The target is a helix-turn-helix transcriptional regulator.

Target sequence: MDAAVRAIALDRRRDILSLVATQELSAGAIAAHFDVTRPAISQHLSVLKDAGLVAERREGTRRLYSARPQGLAQLRAFLETFWDARLRRLQRAAEASERSTRHAIRRNRCRRPRDQDQRKT

Starting minibinder: DDDDEEVDKLIKKLKKIFKKLSKKKGLDVSEEMKDVTVWLLKLFGKKDPEFVKRFAKKFEKAA

Modelled complex:
């Protein structure tokens, strides 16, 4: 998973993956699409392939590239896990704030640290 | 193609929610990860618009 996430951190590799997610293309066709050199595209495809995001298939003398379903599924699972953790953290903070308000009503005042927001990335 | 438009609307809504959560609720996520998220939702939405719809609902509940 770390390799897949690092592979898509670069804009160009994301653009390539988007292009081959819906079609199967040669390195030459991909290079022509982005108006860049074929060696540059081949390097990106190698990274995407090694990360498990792109599959290579031979058709005669050509190599065709497409997005790997299993690689996309792993990215999807990562996305869900990442945001579920973040949203759960926000929900817990909201619930703690609500309990603190209710304690203040019942006991006159129950202080809760208000500086727990916005600590880091 | 109708799903493409709906996915685009949901993604625009999600971007607004990201900004709101960052400002008001202390969402601690890098701008890079927000951008990757948007890109992944566009990618998955082409073949599975229901995933994007379900994903967006998680954020609506949190907002």
């Amino acid at each position: 998973m770390d390799a897949a996430v690092r592979a898509i951190a670069l804009d160009r590799r994301r653009d390539i993956l988007s292009l081959v997610a819906t079609q199967e293309l040669s390195a030459g066709a991909i290079a022509a699409h982005f108006d860049v050199t074929r060696p540059a595209i081949s390097q990106h495809l190698s990274v995407l392939k090694d990360a498990g995001l792109v599959a290579e298939r031979r058709e005669g003398t050509r190599r065709l590239y497409s997005a790997r379903p299993q690689g996309l599924a792993q990215l999807r699972a990562f996305l869900e896990t990442f945001w579920d953790a973040r949203l759960r953290r926000l929900q817990r903070a909201a619930e703690a704030s609500e309990r603190s308000t209710r304690h203040a009503i019942r006991r006159n005042r129950c202080r809760r640290p208000r500086d727990q927001d916005q600590r880091k990335t | 193609d109708d799903d493409d438009e709906e996915v685009d609307k949901l993604i625009k809504k999600l971007k607004k929610i990201f900004k709101k959560l960052s400002k008001k609720k202390g969402l601690d996520v890098s701008e890079e990860m927000k951008d990757v998220t948007v890109w992944l939702l566009k990618l998955f939405g082409k073949k599975d618009p229901e995933f994007v719809k379900r994903f967006a609902k998680k954020f609506e509940k949190a907002a």

Every structure and binding outcome here comes from computation, not experiment.

## Variant 1: Leu41Trp

Leu41, in the binder's second helix, only grazes target Leu79. The short version for Leu41Trp: likely much worse binding. No reliable complex emerges, suggesting that this position lacks room for an indole ring.

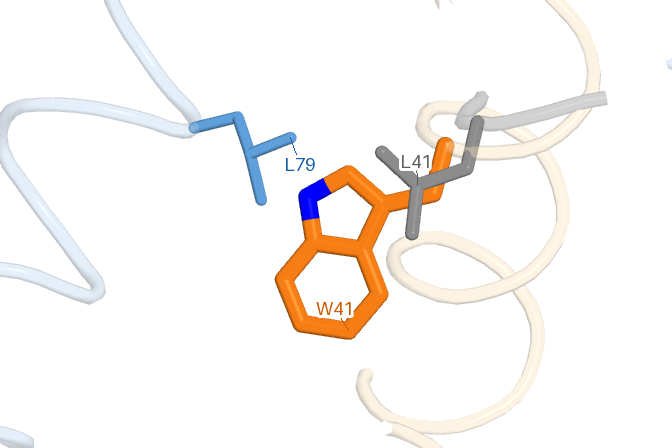
Leu41Trp beside target Leu79, with the old side chain gray, the new one orange and target residues blue. Throughout, dashed lines are the polar contacts of just the one model drawn; the text counts only contacts that most of the models share.

## Variant 2: Asp48Glu, Phe59His

The binder's loop residue Asp48 forms a salt bridge with target Arg76, and Phe59, in its third helix, packs against target Trp83 and Leu87. One would expect this variant to bind more weakly than the baseline.

Glu48 keeps the bridge, while His59 trades target Trp83 for Asp84. A polar ring may suit this hydrophobic patch poorly, despite added packing from the first helix, but neither substitution is isolated.

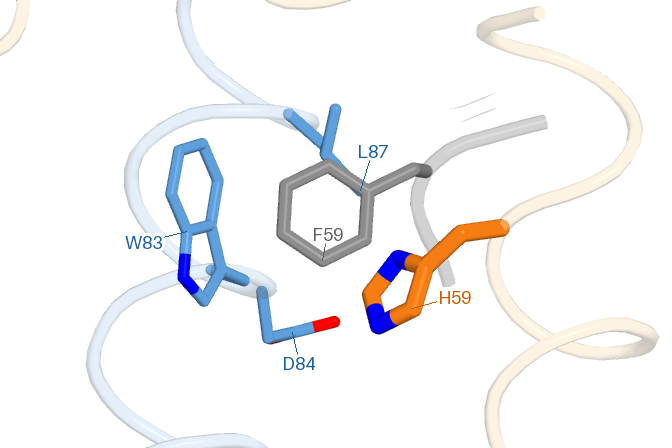
Phe59His with target Trp83, Asp84 and Leu87, the old binder superimposed on the new pose.

## Variant 3: Leu27Met, Lys47Pro

Binder Leu27, in a loop, rests on target Trp83 and Leu90; Lys47, ending the second helix, brushes target Ala21. Summary for the pair: a large predicted setback. The model finds no dependable placement. Proline could distort the helix end, or flexible methionine could anchor the loop less well.

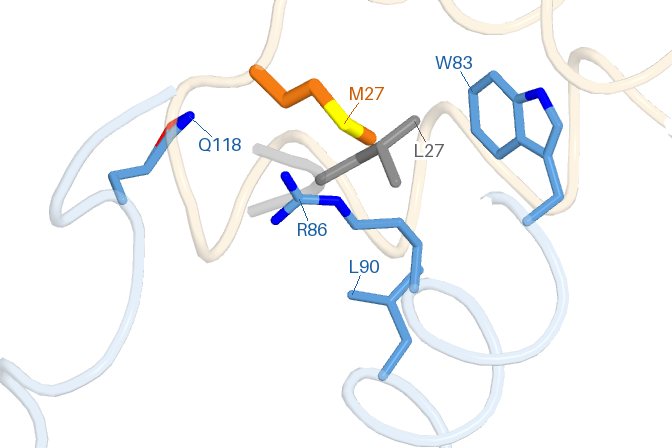
Leu27Met near target Trp83, Arg86 and Leu90, the variant overlaid on the earlier design's pose.

## Variant 4: Phe18Ile, Thr37Glu, Leu41Glu

Phe18, in the binder's first helix, contacts target Trp83. In the second, Thr37 packs on target Leu79 and Trp83, hydrogen-bonding to the latter, and Leu41 skims Leu79. The modelled interaction loses a great deal of strength against the baseline, with no trustworthy pose. Burying carboxylates against nonpolar surface is a plausible cause.

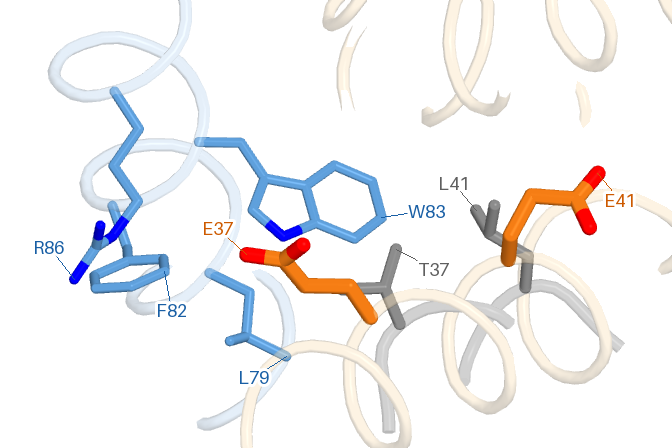
Thr37Glu and Leu41Glu with target Leu79, Phe82, Trp83 and Arg86.

## Variant 5: Lys25His, Phe55Leu

Binder Lys25, ending the first helix, just reaches target Leu90, while Phe55, in the third, lies against target Leu79 and Trp83. The short version: likely worse binding.

His25 packs on target Leu90, but Leu55 retains only a glancing contact with Trp83. The second helix's contacts also change, with Met33 exchanging target Phe78 for Val5 and Thr37 losing Leu79. That repacking may matter more than either side chain alone.

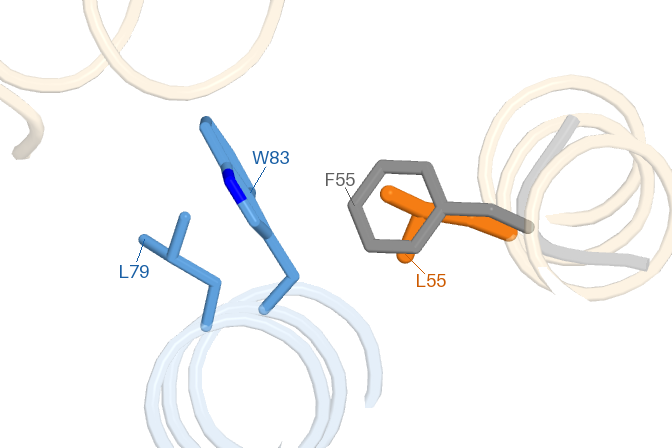
Phe55Leu beside target Leu79 and Trp83.

## Variant 6: Leu14Ile, Trp39Phe

Binder Leu14, in the first helix, has no stable target contact. Trp39, in the second, packs against target Ile8, Arg14 and Leu17 and hydrogen-bonds to Ser18. One would expect this variant to bind more tightly, and both substitutions enter the baseline.

Phe39 keeps the packing without the hydrogen bond, Ile14 stays off the interface, and binder Ala62 gains target Leu87. The hydrogen bond appears dispensable, though the gain cannot be assigned to either substitution.

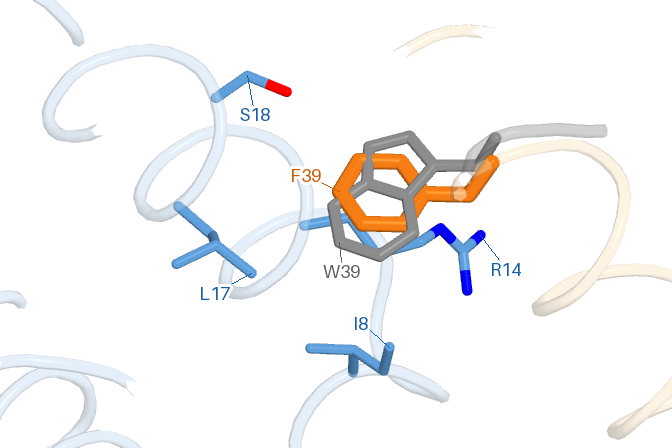
Trp39Phe among target Ile8, Arg14, Leu17 and Ser18.

## Variant 7: Lys34Gln, Lys46Arg

Neither of these lysines in the binder's second helix steadily touches the target. Summary for the pair: a neutral change in predicted binding. Their replacements also stay clear, which probably explains the tolerance. The baseline stands.

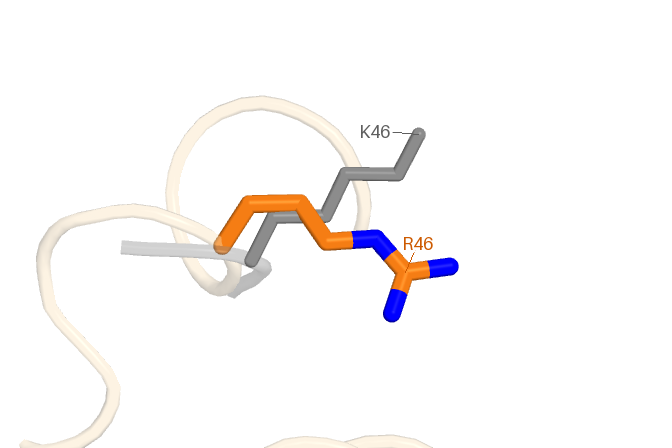
Lys46Arg, with no target residue near enough to draw.

## Variant 8: Val29Phe, Glu32Gln, Leu41Ala

The binder's loop residue Val29 sits against target Phe82, Trp83 and Arg86. In the second helix, Glu32 meets target Ala9 and Leu41 grazes Leu79. The interaction is predicted to lose strength against the baseline.

Gln32 preserves its contact, and binder Leu27 takes over target Arg86 from Phe29. Both Ala41 and binder Phe51 lose target Leu79, so thinner coverage of that leucine may contribute.

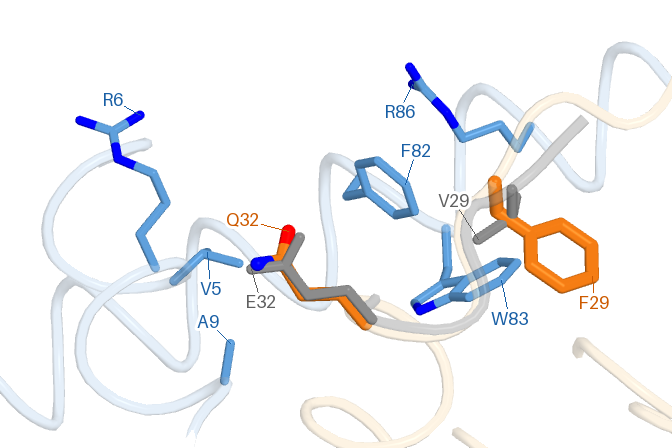
Val29Phe and Glu32Gln near target Ala9, Phe82, Trp83 and Arg86.

## Variant 9: Val36Phe, Leu43Arg, Phe59Tyr

In the binder's second helix, Val36 packs on target Ile8, and Leu43 lightly touches Ser18, Ala21 and Leu72. Phe59 covers target Trp83 and Leu87. The short version: likely much worse binding.

Phe36 adds target Val5 and Phe78, Tyr59 hydrogen-bonds to the target's Trp83 backbone, and Arg43 only brushes target Ala21. However, the binder shifts: Phe39 and Leu40 lose target Ile8, and Phe55 loses Leu79. Extra bulk may pry established contacts apart.

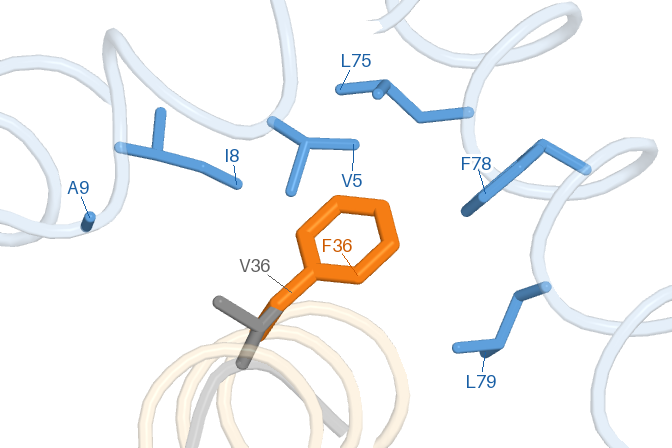
Val36Phe surrounded by target Val5, Ile8, Phe78 and Leu79.

## Variant 10: Lys46Arg

Binder Lys46 has no lasting target partner. One would expect Lys46Arg alone to bind about as tightly as the baseline, which is retained. Here arginine hydrogen-bonds to target Ser18, but such a peripheral bond probably does little more than replace one to water.

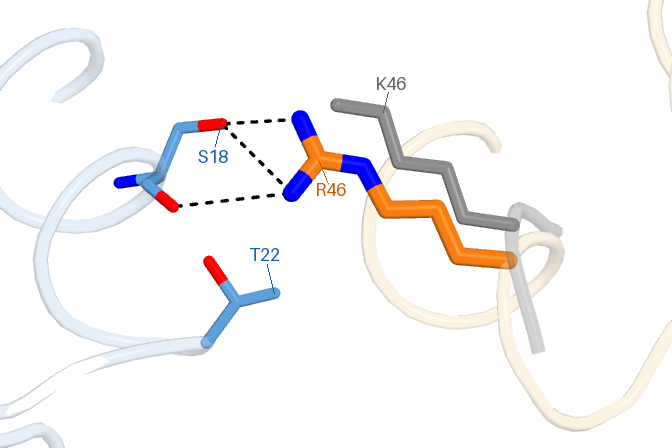
Lys46Arg near target Ser18 and Thr22.

## Variant 11: Ile17Leu

Ile17, in the binder's first helix, makes no steady target contact in the baseline. Summary for Ile17Leu: a predicted improvement, and it is carried forward.

The new leucine also stays off the target, but binder Lys25 now packs on target Leu90. Leucine favors helices more than isoleucine does, so it may help position this one.

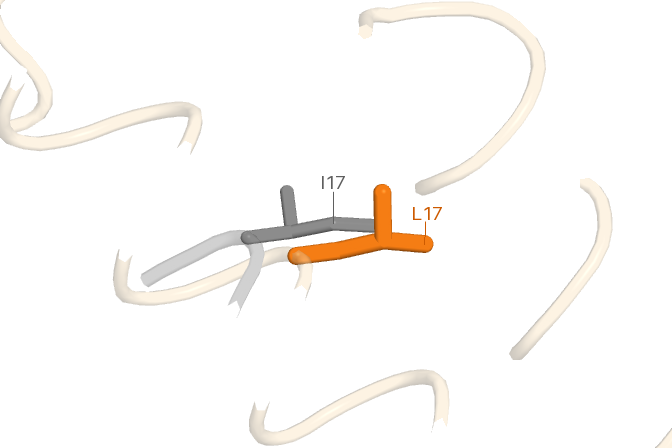
Ile17Leu, with no target residue within drawing range.

## Variant 12: Asp1Ser, Phe18Ile, Lys20Ile

Binder Asp1, at the amino terminus, and Lys20, in the first helix, lack stable target contacts; Phe18 leans on target Trp83. The modelled interaction gains strength over the baseline, and all three substitutions are kept.

Ile18 still packs on target Trp83, while Ser1 and Ile20 remain uninvolved, so the contacts do not explain the gain. Phe18Ile's tolerance here points toward the glutamates as the problem in variant 4.

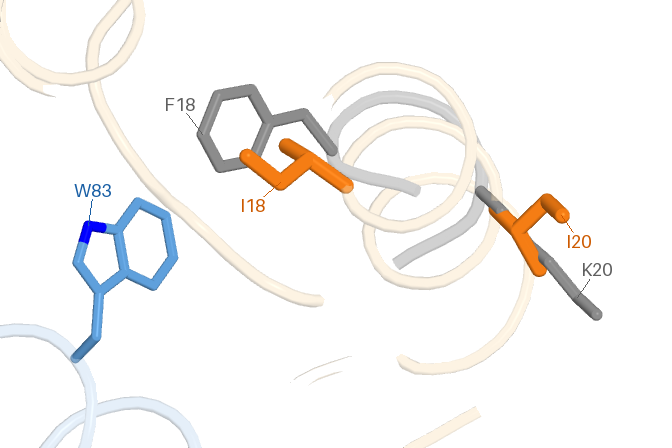
Phe18Ile and Lys20Ile, shown with target Trp83.

## Variant 13: Phe55Ile

Binder Phe55 now spans target Leu79, Glu80 and Trp83. The short version for Phe55Ile: likely no change, so phenylalanine stays. Ile55 keeps only target Glu80, while binder Lys58 adds packing on target Asp84. The ring seems dispensable in this background.

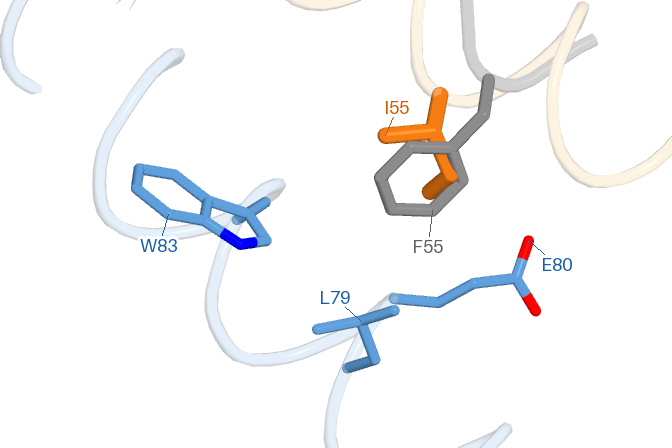
Phe55Ile beside target Leu79, Glu80 and Trp83.

## Variant 14: Leu21Ile, Leu27Ala, Leu41Phe

Binder Leu21, in the first helix, packs on target Leu90, Leu27 on target Trp83 and Leu90, and Leu41 now on target Leu79. One would expect this variant to bind far more weakly than the baseline.

The binder repositions, leaving Ile21 and Ala27 with only faint contacts. Phe41 holds target Leu79, but Phe55 loses it. Uncovering target Leu90 and crowding position 41 could both contribute.

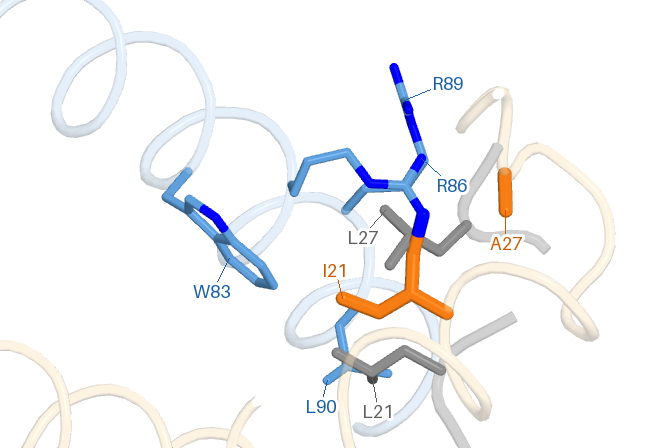
Leu27Ala and Leu21Ile with target Trp83, Arg86, Arg89 and Leu90, the old binder superimposed on the new pose.

## Variant 15: Leu21Met, Glu32Gly, Phe55Leu

Binder Leu21 contacts target Leu90, Glu32 contacts target Ala9, and Phe55 contacts target Leu79, Glu80 and Trp83. Summary for the trio: computed to be neutral, leaving the baseline unchanged.

Met21 reaches both target Leu87 and Leu90, Gly32 loses contact, and Leu55 retains only target Leu79. Gains may offset losses, or these positions may simply be tolerant.

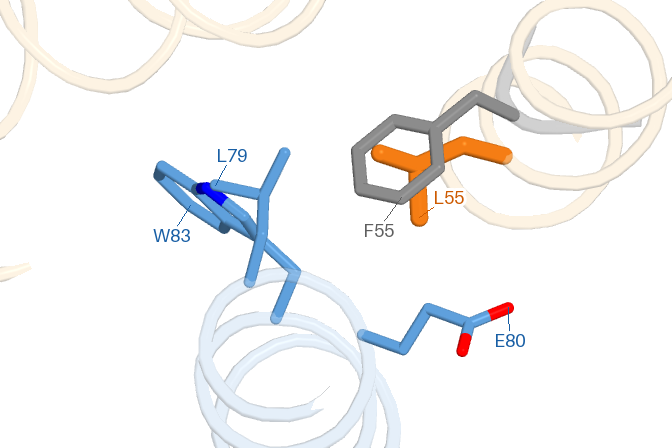
Phe55Leu next to target Leu79, Glu80 and Trp83.

## Variant 16: Gly26Glu, Arg54Tyr

The binder's loop residue Gly26 skims target Leu90. Arg54, in the third helix, pairs with target Glu80 but sits near the like-charged Arg76. The predicted interaction keeps the strength of the baseline, and neither substitution is adopted.

Glu26 packs on target Ala93, while Tyr54 only grazes target Glu80 and Asp84. Removing both an attraction and a repulsion may roughly cancel out.

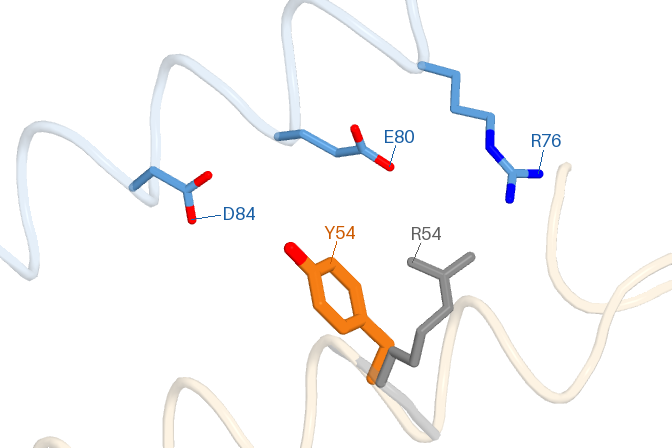
Arg54Tyr near target Arg76, Glu80 and Asp84.

## Variant 17: Met33Trp, Leu40Met, Phe55Tyr

In the binder's second helix, Met33 packs on target Phe78 and Phe82, and Leu40 on Ile8, Leu75 and Leu79. Phe55 lies across target Leu79, Glu80 and Trp83. The short version: likely worse binding.

Trp33 adds target Val5 and Leu79, but Met40 loses Ile8. Tyr55 leaves target Leu79 and Trp83, hydrogen-bonding to Asp84 and the Glu80 backbone. Binder Leu41 and Phe44 also lose target Leu79 and Leu75, respectively. New peripheral contacts apparently cannot compensate for disturbed central packing.

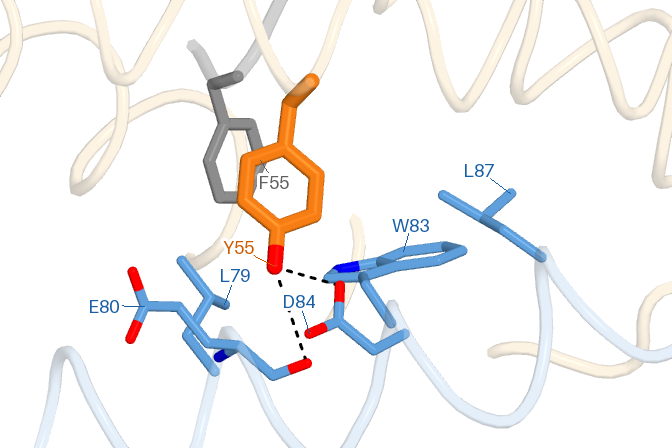
Phe55Tyr with target Leu79, Glu80, Trp83, Asp84 and Leu87.

## Variant 18: Leu40Lys, Lys58Glu, Phe59Thr

Binder Leu40 nestles among target Ile8, Leu75 and Leu79. In the third helix, Lys58 forms a salt bridge with target Asp84, and Phe59 covers Trp83 and Leu87. One would expect this variant to bind far more weakly than the baseline.

No convincing complex is modelled. Each substitution is suspect: Lys40 would bury a charge, Glu58 would repel target Asp84, and Thr59 would cover less hydrophobic surface.

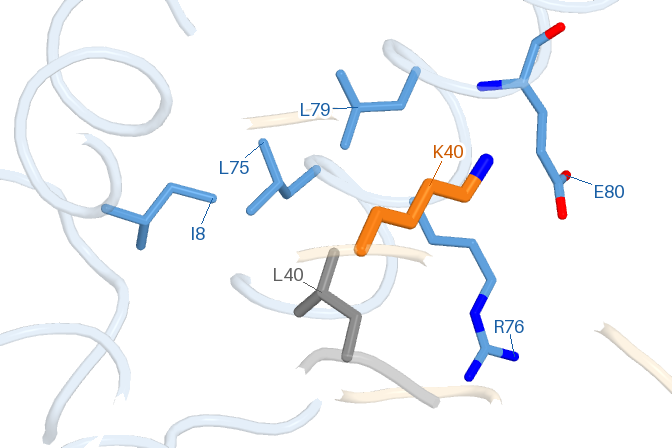
Leu40Lys amid target Ile8, Leu75, Arg76, Leu79 and Glu80.

## What the predictions favor

The best design is variant 12, carrying Asp1Ser, Leu14Ile, Ile17Leu, Phe18Ile, Lys20Ile and Trp39Phe. It has a confidently modelled interface and is predicted to bind far better than the start.

Final sequence: SDDDEEVDKLIKKIKKLIKILSKKKGLDVSEEMKDVTVFLLKLFGKKDPEFVKRFAKKFEKAA

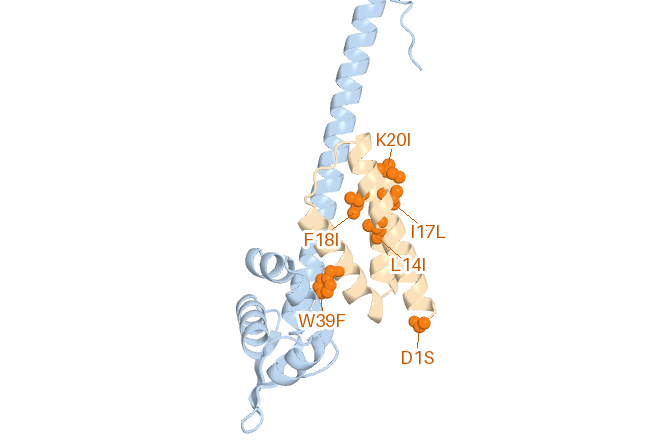
The final complex, with the target pale blue, the binder pale orange and side chains that differ from the start as orange spheres.

The predictions favor close hydrophobic coverage of target Leu79 and Trp83, extending toward Ile8 and Leu90. The binder's second helix supplies Met33, compact Val36 and Thr37, aromatic Phe39 and Phe44, and leucines at 40 and 41, with Thr37 hydrogen-bonding to target Trp83. Binder Ile18, Leu21, Leu27, Val29 and Phe59 cover the stretch from target Phe82 to Leu90, while Phe51 adds packing on Leu79. Position 55 tolerates smaller nonpolar side chains in the later baseline.

At the rim, the favored design pairs an acid at binder position 48 with target Arg76 and a base at 58 with target Asp84. Conservative substitutions in the first helix deserve attention even without direct contact.

The predictions argue against tryptophan at binder position 41 and, less directly because substitutions came together, against charges at 37, 40 or 41, bulk at 36, truncating Leu27 or replacing Phe59 with something more polar. Extra hydrogen bonds do not appear worth any loss of central packing.